Nanobody swaps against a bacterial response regulator

The site on this bacterial two-component response regulatory protein poses a mixed chemical problem. A helix, a neighboring strand and nearby loops set small hydrophobic patches among acidic, basic and amide side chains, so a binder has to cover the former while satisfying the latter. Nothing here is measured: every structure and outcome comes from computational prediction.

Target sequence: MKILFIEDHPLKQAQINKFVVENFSDCQIESKNSYISGLKELIKNHSNYDVLLLDISMPNYDISSEDSGGDWMPLAGKNILKEMYLRDIPTKAIVVTMHGSFDDGTKITELDSELKKEFSDNYIGYVFYSQLNEDWKDKICQLLKTFEK

Starting nanobody: QVQLVESGGGLVQAGGSLRLSCAASGRTSSLYGMGWFRQAQGKEREFVATIDLNDGSTYYTNSVKGRFTISRDDATNTVYLQMNSLKPEDTAIYYCAALVAKIDGGPDNPEYYAYWGQGTQVTVSS

This is the structural model for those sequences.
Amino acid sequence: MKILFIEDHPLKQAQINKFVVENFSDCQIESKNSYISGLKELIKNHSNYDVLLLDISMPNYDISSEDSGGDWMPLAGKNILKEMYLRDIPTKAIVVTMHGSFDDGTKITELDSELKKEFSDNYIGYVFYSQLNEDWKDKICQLLKTFEK
Amino acid sequence: QVQLVESGGGLVQAGGSLRLSCAASGRTSSLYGMGWFRQAQGKEREFVATIDLNDGSTYYTNSVKGRFTISRDDATNTVYLQMNSLKPEDTAIYYCAALVAKIDGGPDNPEYYAYWGQGTQVTVSS
Repeated sequence: MKILFIEDHPLKQAQINKFVVENFSDCQIESKNSYISGLKELIKNHSNYDVLLLDISMPNYDISSEDSGGDWMPLAGKNILKEMYLRDIPTKAIVVTMHGSFDDGTKITELDSELKKEFSDNYIGYVFYSQLNEDWKDKICQLLKTFEK
Repeated sequence: QVQLVESGGGLVQAGGSLRLSCAASGRTSSLYGMGWFRQAQGKEREFVATIDLNDGSTYYTNSVKGRFTISRDDATNTVYLQMNSLKPEDTAIYYCAALVAKIDGGPDNPEYYAYWGQGTQVTVSS
């Protein structure tokens, strides 16, 4: 099973990577730390991956709403799913988020419903990650099990 | 489920050499890279060197380039740090660390490393 993980938070990335390789044999993980690097990898090499792990709250490197020539992308992971849809990239995606709500007040349960409607060919579901508990471990195993061999 | 055990530390005079070893055991097939960090007394842990276990690429912090060499022995799951032309400022606890995924960008951030050894003391006397 080969996984692409698009995630900018180093500790979250390392903890999830460690757990996944400890619980799935013959697992290979490639991590990308930004919207741009993750999207480039999907465009070029999506056929090399069985599943995408995807953060929603992933800034562009130079996040600015107005000043330095970059657009604000508060839902970068949703934009990745949109680009996959527009490009007919068939990779299955699991959202892994630390947030129960987002900048516009949207809750993760509402976003989940929206993603299931708009990106049903790619989006499988979400995992709520927290450093304060281990609930995410059972959920991520449940969702990844369908890609095991 | 990976354990890292360092060895080869000790006391050496300035200008001397030491070779550190890090033996990996357990589920070592999940390892993507192995490397070394060091921590001097009262300072933060800093990157020294890492080797990619898939393609053999090596990465060094600038202060050790040309003096330190990282290498591996795939038969024994062991990584080595050959330290030549040692200076008093190389005095630190040296930690072995391992990556389980290919990381975008450089391997110098300790937060990406999933496994850590106990450390071995290196002391360089003037």

Numbering is sequential along each chain, rather than by an antibody scheme. At the start, the binder's CDR3 makes most of the contacts, lying along the target strand at I29 to K32 and across the helix from P10 to E22. CDR1 meets the end of that helix. Each round applies its swaps to the running best and is compared with it.

Round 1 tries Y112W/Y115T, and predicted affinity falls. In CDR3, Y112 packs against target P10 and Q13 and hydrogen bonds to N33, while Y115 rests on target K18 and hydrogen bonds to E22. The variant has no reliable pose. Tryptophan is bulkier and threonine much shorter, so either could spoil the fit.

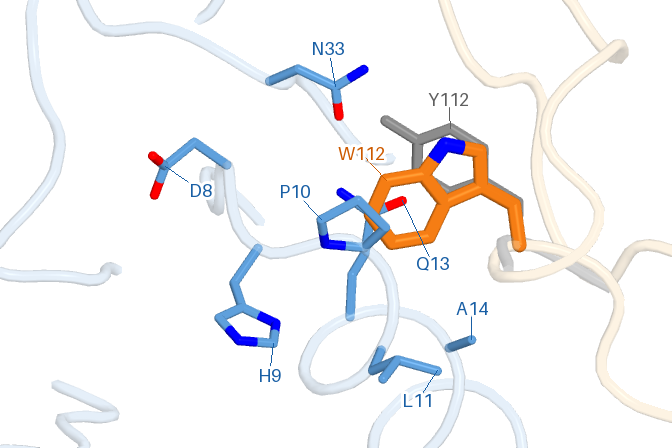
Y112W is overlaid on the earlier pose near target P10, Q13 and N33, with the old side chain gray, the new one orange and target residues blue. The close-ups each come from a single predicted structure, whose polar contacts are dashed; the description keeps to bonds found in a majority of the models.

In round 2, Y112L/Y115F is computed to be strongly unfavorable. The model cannot place this binder with confidence. Both swaps keep hydrophobic bulk but remove a hydroxyl, which suggests that at least one of the hydrogen bonds to target N33 and E22 matters. The starting design remains the running best.

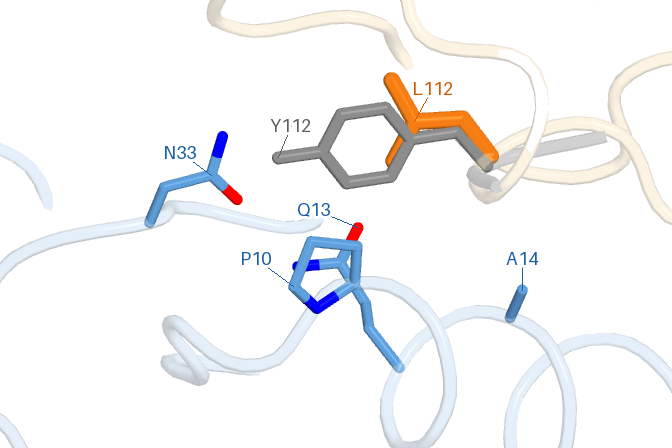
Y112L is overlaid on the earlier pose beside target P10, Q13, A14 and N33.

R27W/I103E, in round 3, lowers predicted affinity. R27 in CDR1 hydrogen bonds to the backbone of target E22, while I103 in CDR3 only grazes target Q13 and S31. With no dependable pose, the cause is open: tryptophan may not reach that backbone, or the new glutamate may sit badly near an acidic strand.

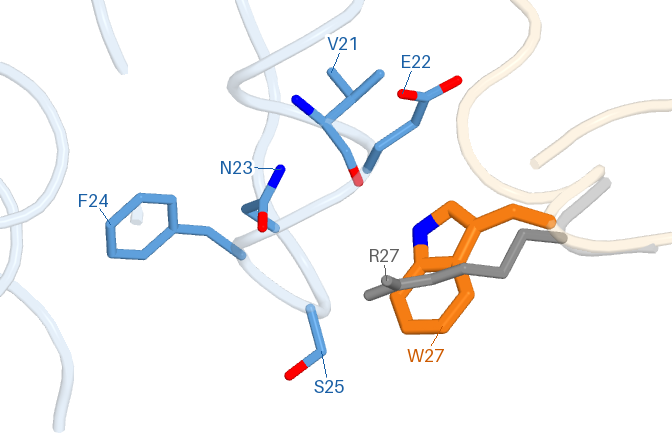
R27W is shown near target V21, E22, N23 and F24.

Round 4 brings G105T/P107L, and predicted affinity rises sharply. Neither CDR3 position had a steady target contact. T105 now hydrogen bonds to target N33 through backbone, and both packs against and hydrogen bonds to target D62. Nearby, D104 loses its hydrogen bonds to target S31 and S37 and approaches the like-charged E30. The threonine's new contacts plausibly outweigh this, although L107, still off the target, may help by reshaping the loop. Both swaps carry forward.

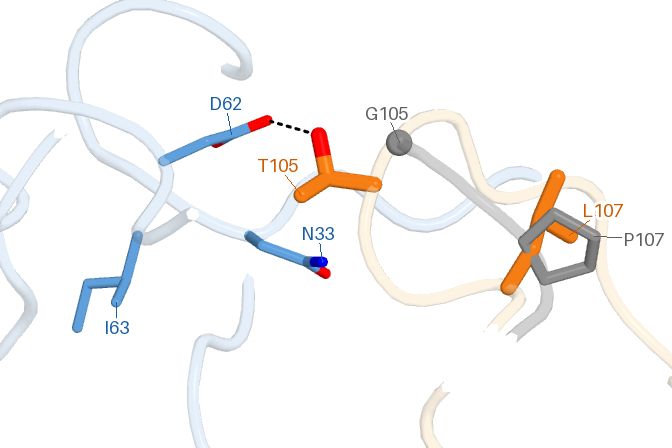
G105T/P107L is shown with target N33, D62 and I63.

S30L/N54Y is computed to be favorable in round 5. In CDR1, L30 packs on target V21 as serine did, presumably covering that hydrophobic side chain better. In CDR2, Y54 brushes target Q28, where asparagine had no steady contact. Their contributions cannot be separated, and the pair joins the running best.

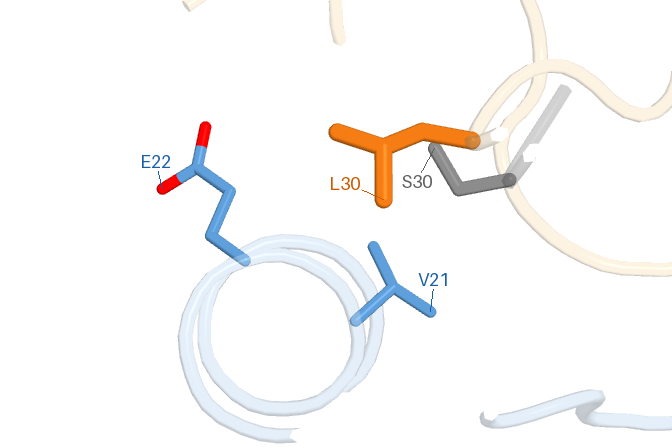
S30L is shown beside target V21 and E22.

With L30Y/D104T in round 6, predicted affinity falls. Y30 spreads over target V21 and E22, but T104 gives up the salt bridge to target K32, and the binder's K102 loses its salt bridge to target E30. The lost charge pairs may cost more than is saved by removing the repulsion between D104 and E30.

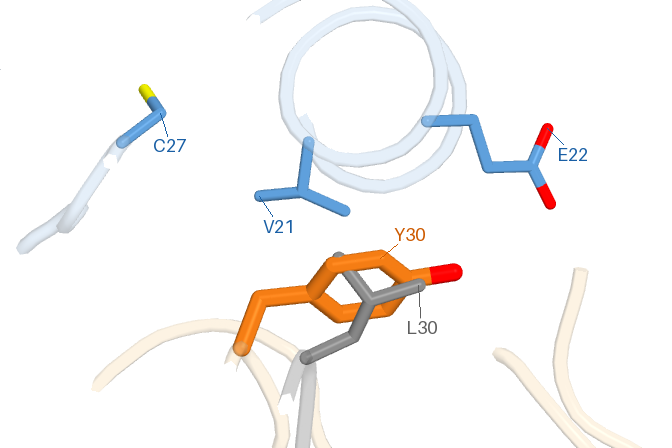
L30Y is shown with target V21, E22 and C27.

Round 7 tests G33A/A114V, which raises predicted affinity. In CDR3, V114 keeps alanine's packing on target K18 and also reaches target A14, a natural fit for a small branched hydrophobe. Binder position 33 in CDR1 has no steady target contact before or after, so any effect there is probably indirect. This becomes the running best.

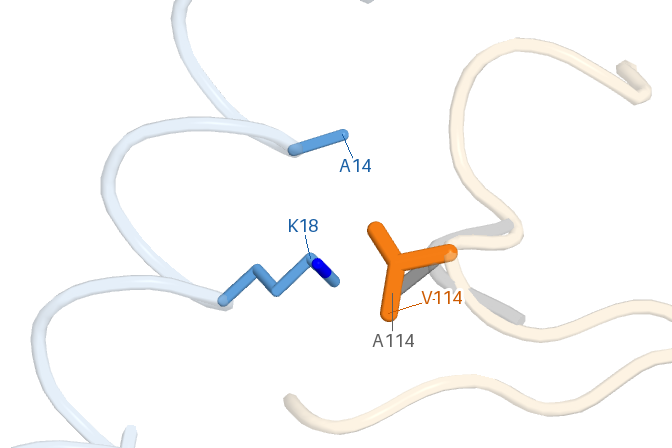
A114V is shown against target A14 and K18.

A101L/K102Q, in round 8, is computed to be very unfavorable. In CDR3, A101 tucks against target N17 and I29, while K102 pairs its backbone with target I29 and S31 and forms the salt bridge to E30. No convincing pose remains. Leucine may be too large for the space, and glutamine lacks the positive charge.

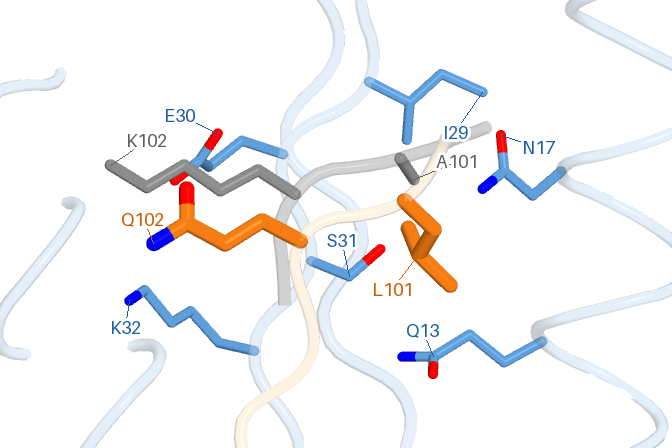
A101L/K102Q is shown with target N17, I29, E30 and S31.

Predicted affinity drops steeply with T105Y/Y112K in round 9. Y105 packs on target N33 and D62 but makes neither of threonine's hydrogen bonds. K112 still touches target P10 and hydrogen bonds to Q13 and N33, yet no longer packs on Q13, and the neighboring E111 slips off P10. Both lost hydrogen bonds and thinner packing could contribute.

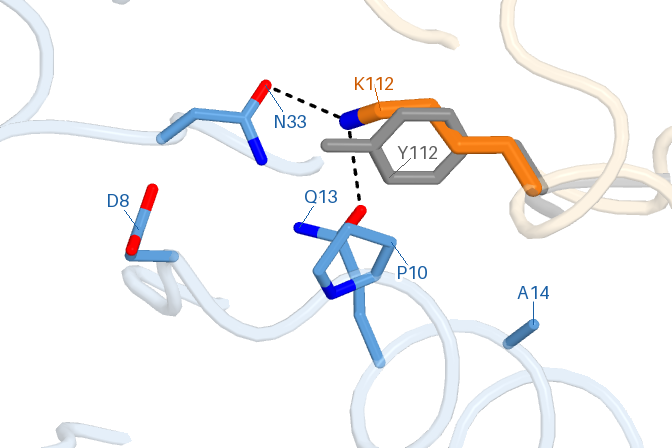
Y112K is shown among target D8, P10, Q13 and N33.

Round 10, N109L/Y115E, is computed to be markedly unfavorable. CDR3 position 109 only skims target P10 with either side chain. E115 gains a salt bridge to target K18, but loses the ring's packing and puts a negative charge beside E22, tyrosine's former hydrogen bond partner. A neutral donor seems better suited to this pair of opposite charges.

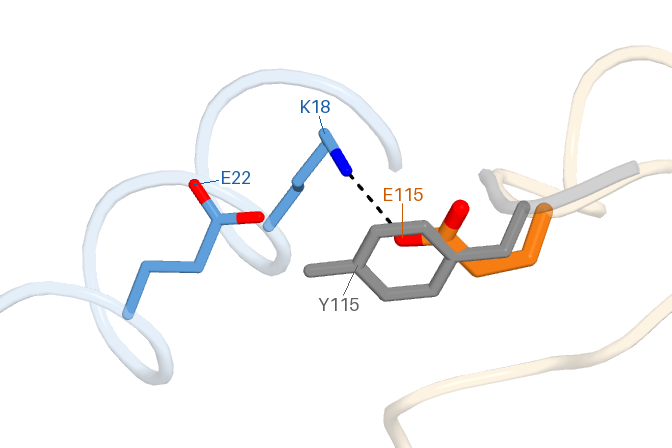
Y115E is shown with target K18 and E22.

For K102S/D104L in round 11, predicted affinity falls a long way. The swaps remove the charges that pair with target E30 and K32, and the binder's placement becomes uncertain. Those salt bridges may help hold CDR3 along the strand.

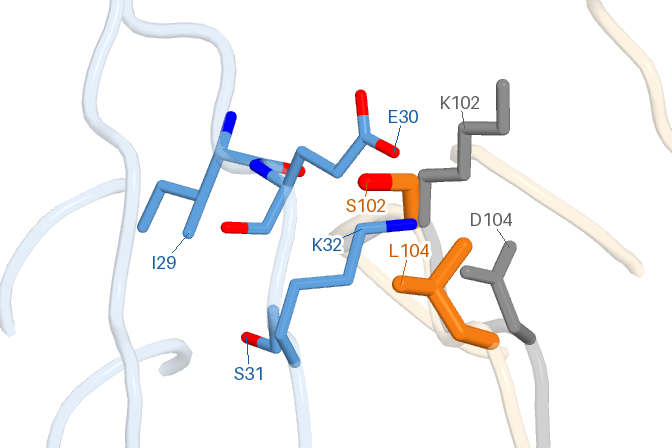
K102S/D104L is overlaid on the earlier pose along target I29 to K32.

Round 12 makes Y54T/V114D, and the predicted loss of affinity is large. T54 loses the light touch on target Q28. D114 still packs on target K18, without a salt bridge, and leaves A14, while E111 shifts from target P10 to L11. A carboxylate is likely a poor substitute for valine on this patch.

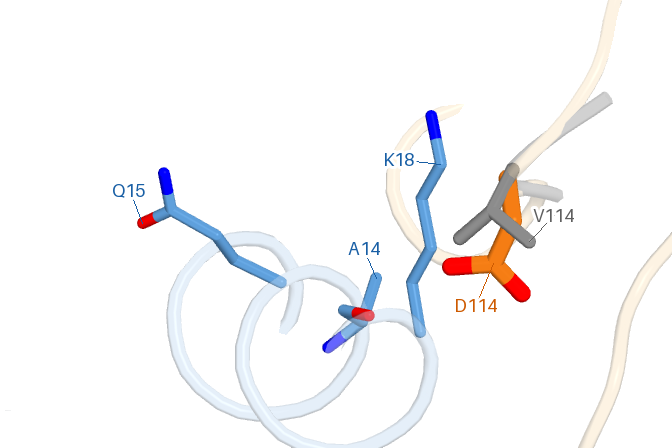
V114D is shown near target A14, Q15 and K18.

Y54M/V100E is computed to be highly unfavorable in round 13, and the pose is unresolved. V100 in CDR3 packs on target N17 and V21, where glutamate would bring charge onto a hydrophobic contact close to E22. That seems a likelier cause than changing the marginal contact of Y54.

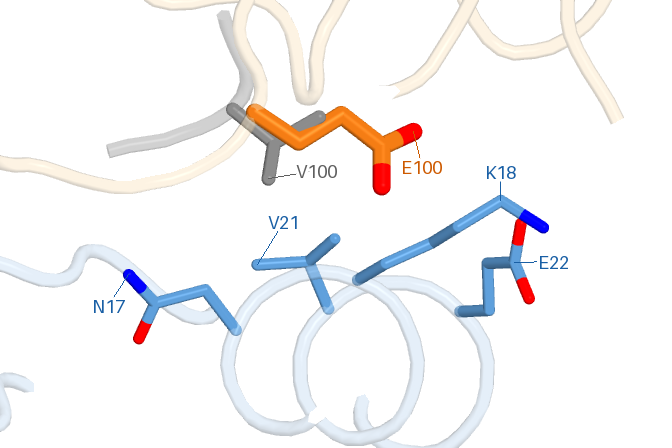
V100E is overlaid on the earlier pose by target N17, K18, V21 and E22.

In round 14, K102D/V114A sends predicted affinity far down, with no trustworthy pose. Aspartate would face target E30 with a like charge, and alanine would give up the contact with target A14. Earlier designs held a pose with A114, so the charge reversal is the stronger suspect.

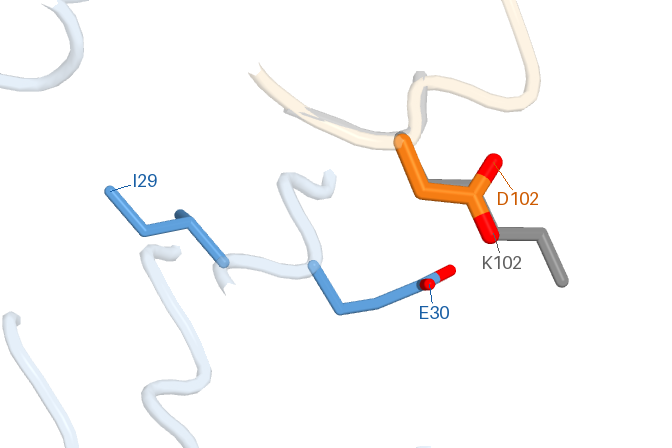
K102D is shown beside target I29 and E30.

Round 15 tries A101N/K102F, computed to be strongly unfavorable. Again the binder cannot be placed reliably. Asparagine adds polar bulk against target I29, and phenylalanine cannot form the salt bridge to target E30. Every replacement of K102 fares badly, though each comes with another swap.

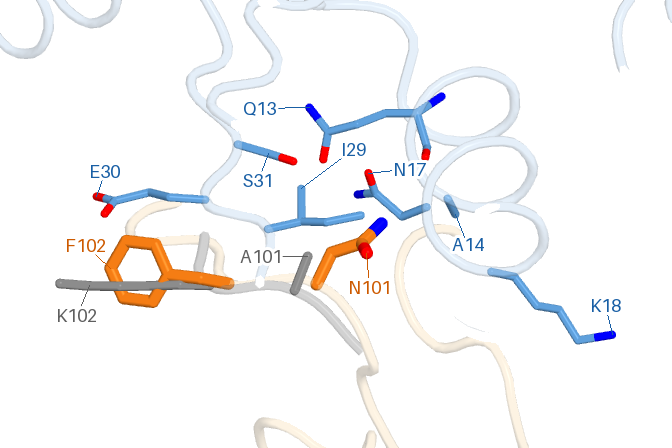
A101N/K102F is overlaid on the earlier pose near target N17, I29, E30 and S31.

The overall best is the round 7 design, carrying S30L/G33A/N54Y/G105T/P107L/A114V. Its interface is modelled with confidence, and its predicted affinity is far above the start.

Final nanobody: QVQLVESGGGLVQAGGSLRLSCAASGRTSLLYAMGWFRQAQGKEREFVATIDLYDGSTYYTNSVKGRFTISRDDATNTVYLQMNSLKPEDTAIYYCAALVAKIDTGLDNPEYYVYWGQGTQVTVSS

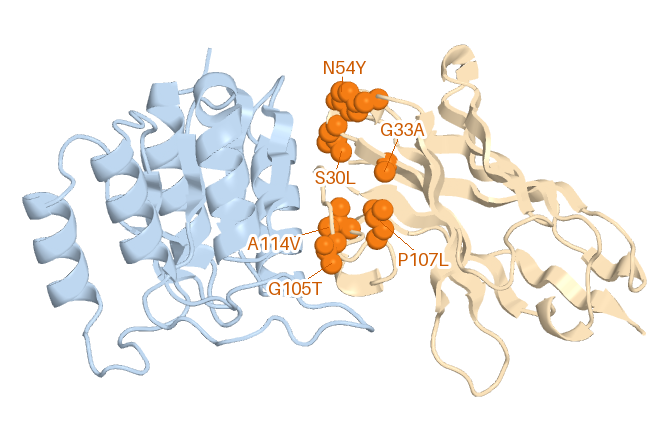
The final complex shows the target in pale blue, the binder in pale orange and the side chains that differ from the start as orange spheres.

The predictions favor a CDR3 that pairs with the target strand, with a small A101 against target I29, and K102 and D104 matching target E30 and K32. They favor a compact hydrogen bonding residue, T105, at target N33 and D62. On the helix they favor modest hydrophobes, L30 and V100 at target V21 and V114 at target A14 and K18, with R27 reaching the backbone of target E22. Tyrosines at binder positions 112 and 115 supply both packing and hydrogen bonds. Since all swaps came in pairs, these individual preferences are inferences. The changes to avoid appear to be acids at binder positions 100, 102, 114 and 115, extra bulk at 101 or 105, and loss of either the two tyrosines or the charge pairs along the strand.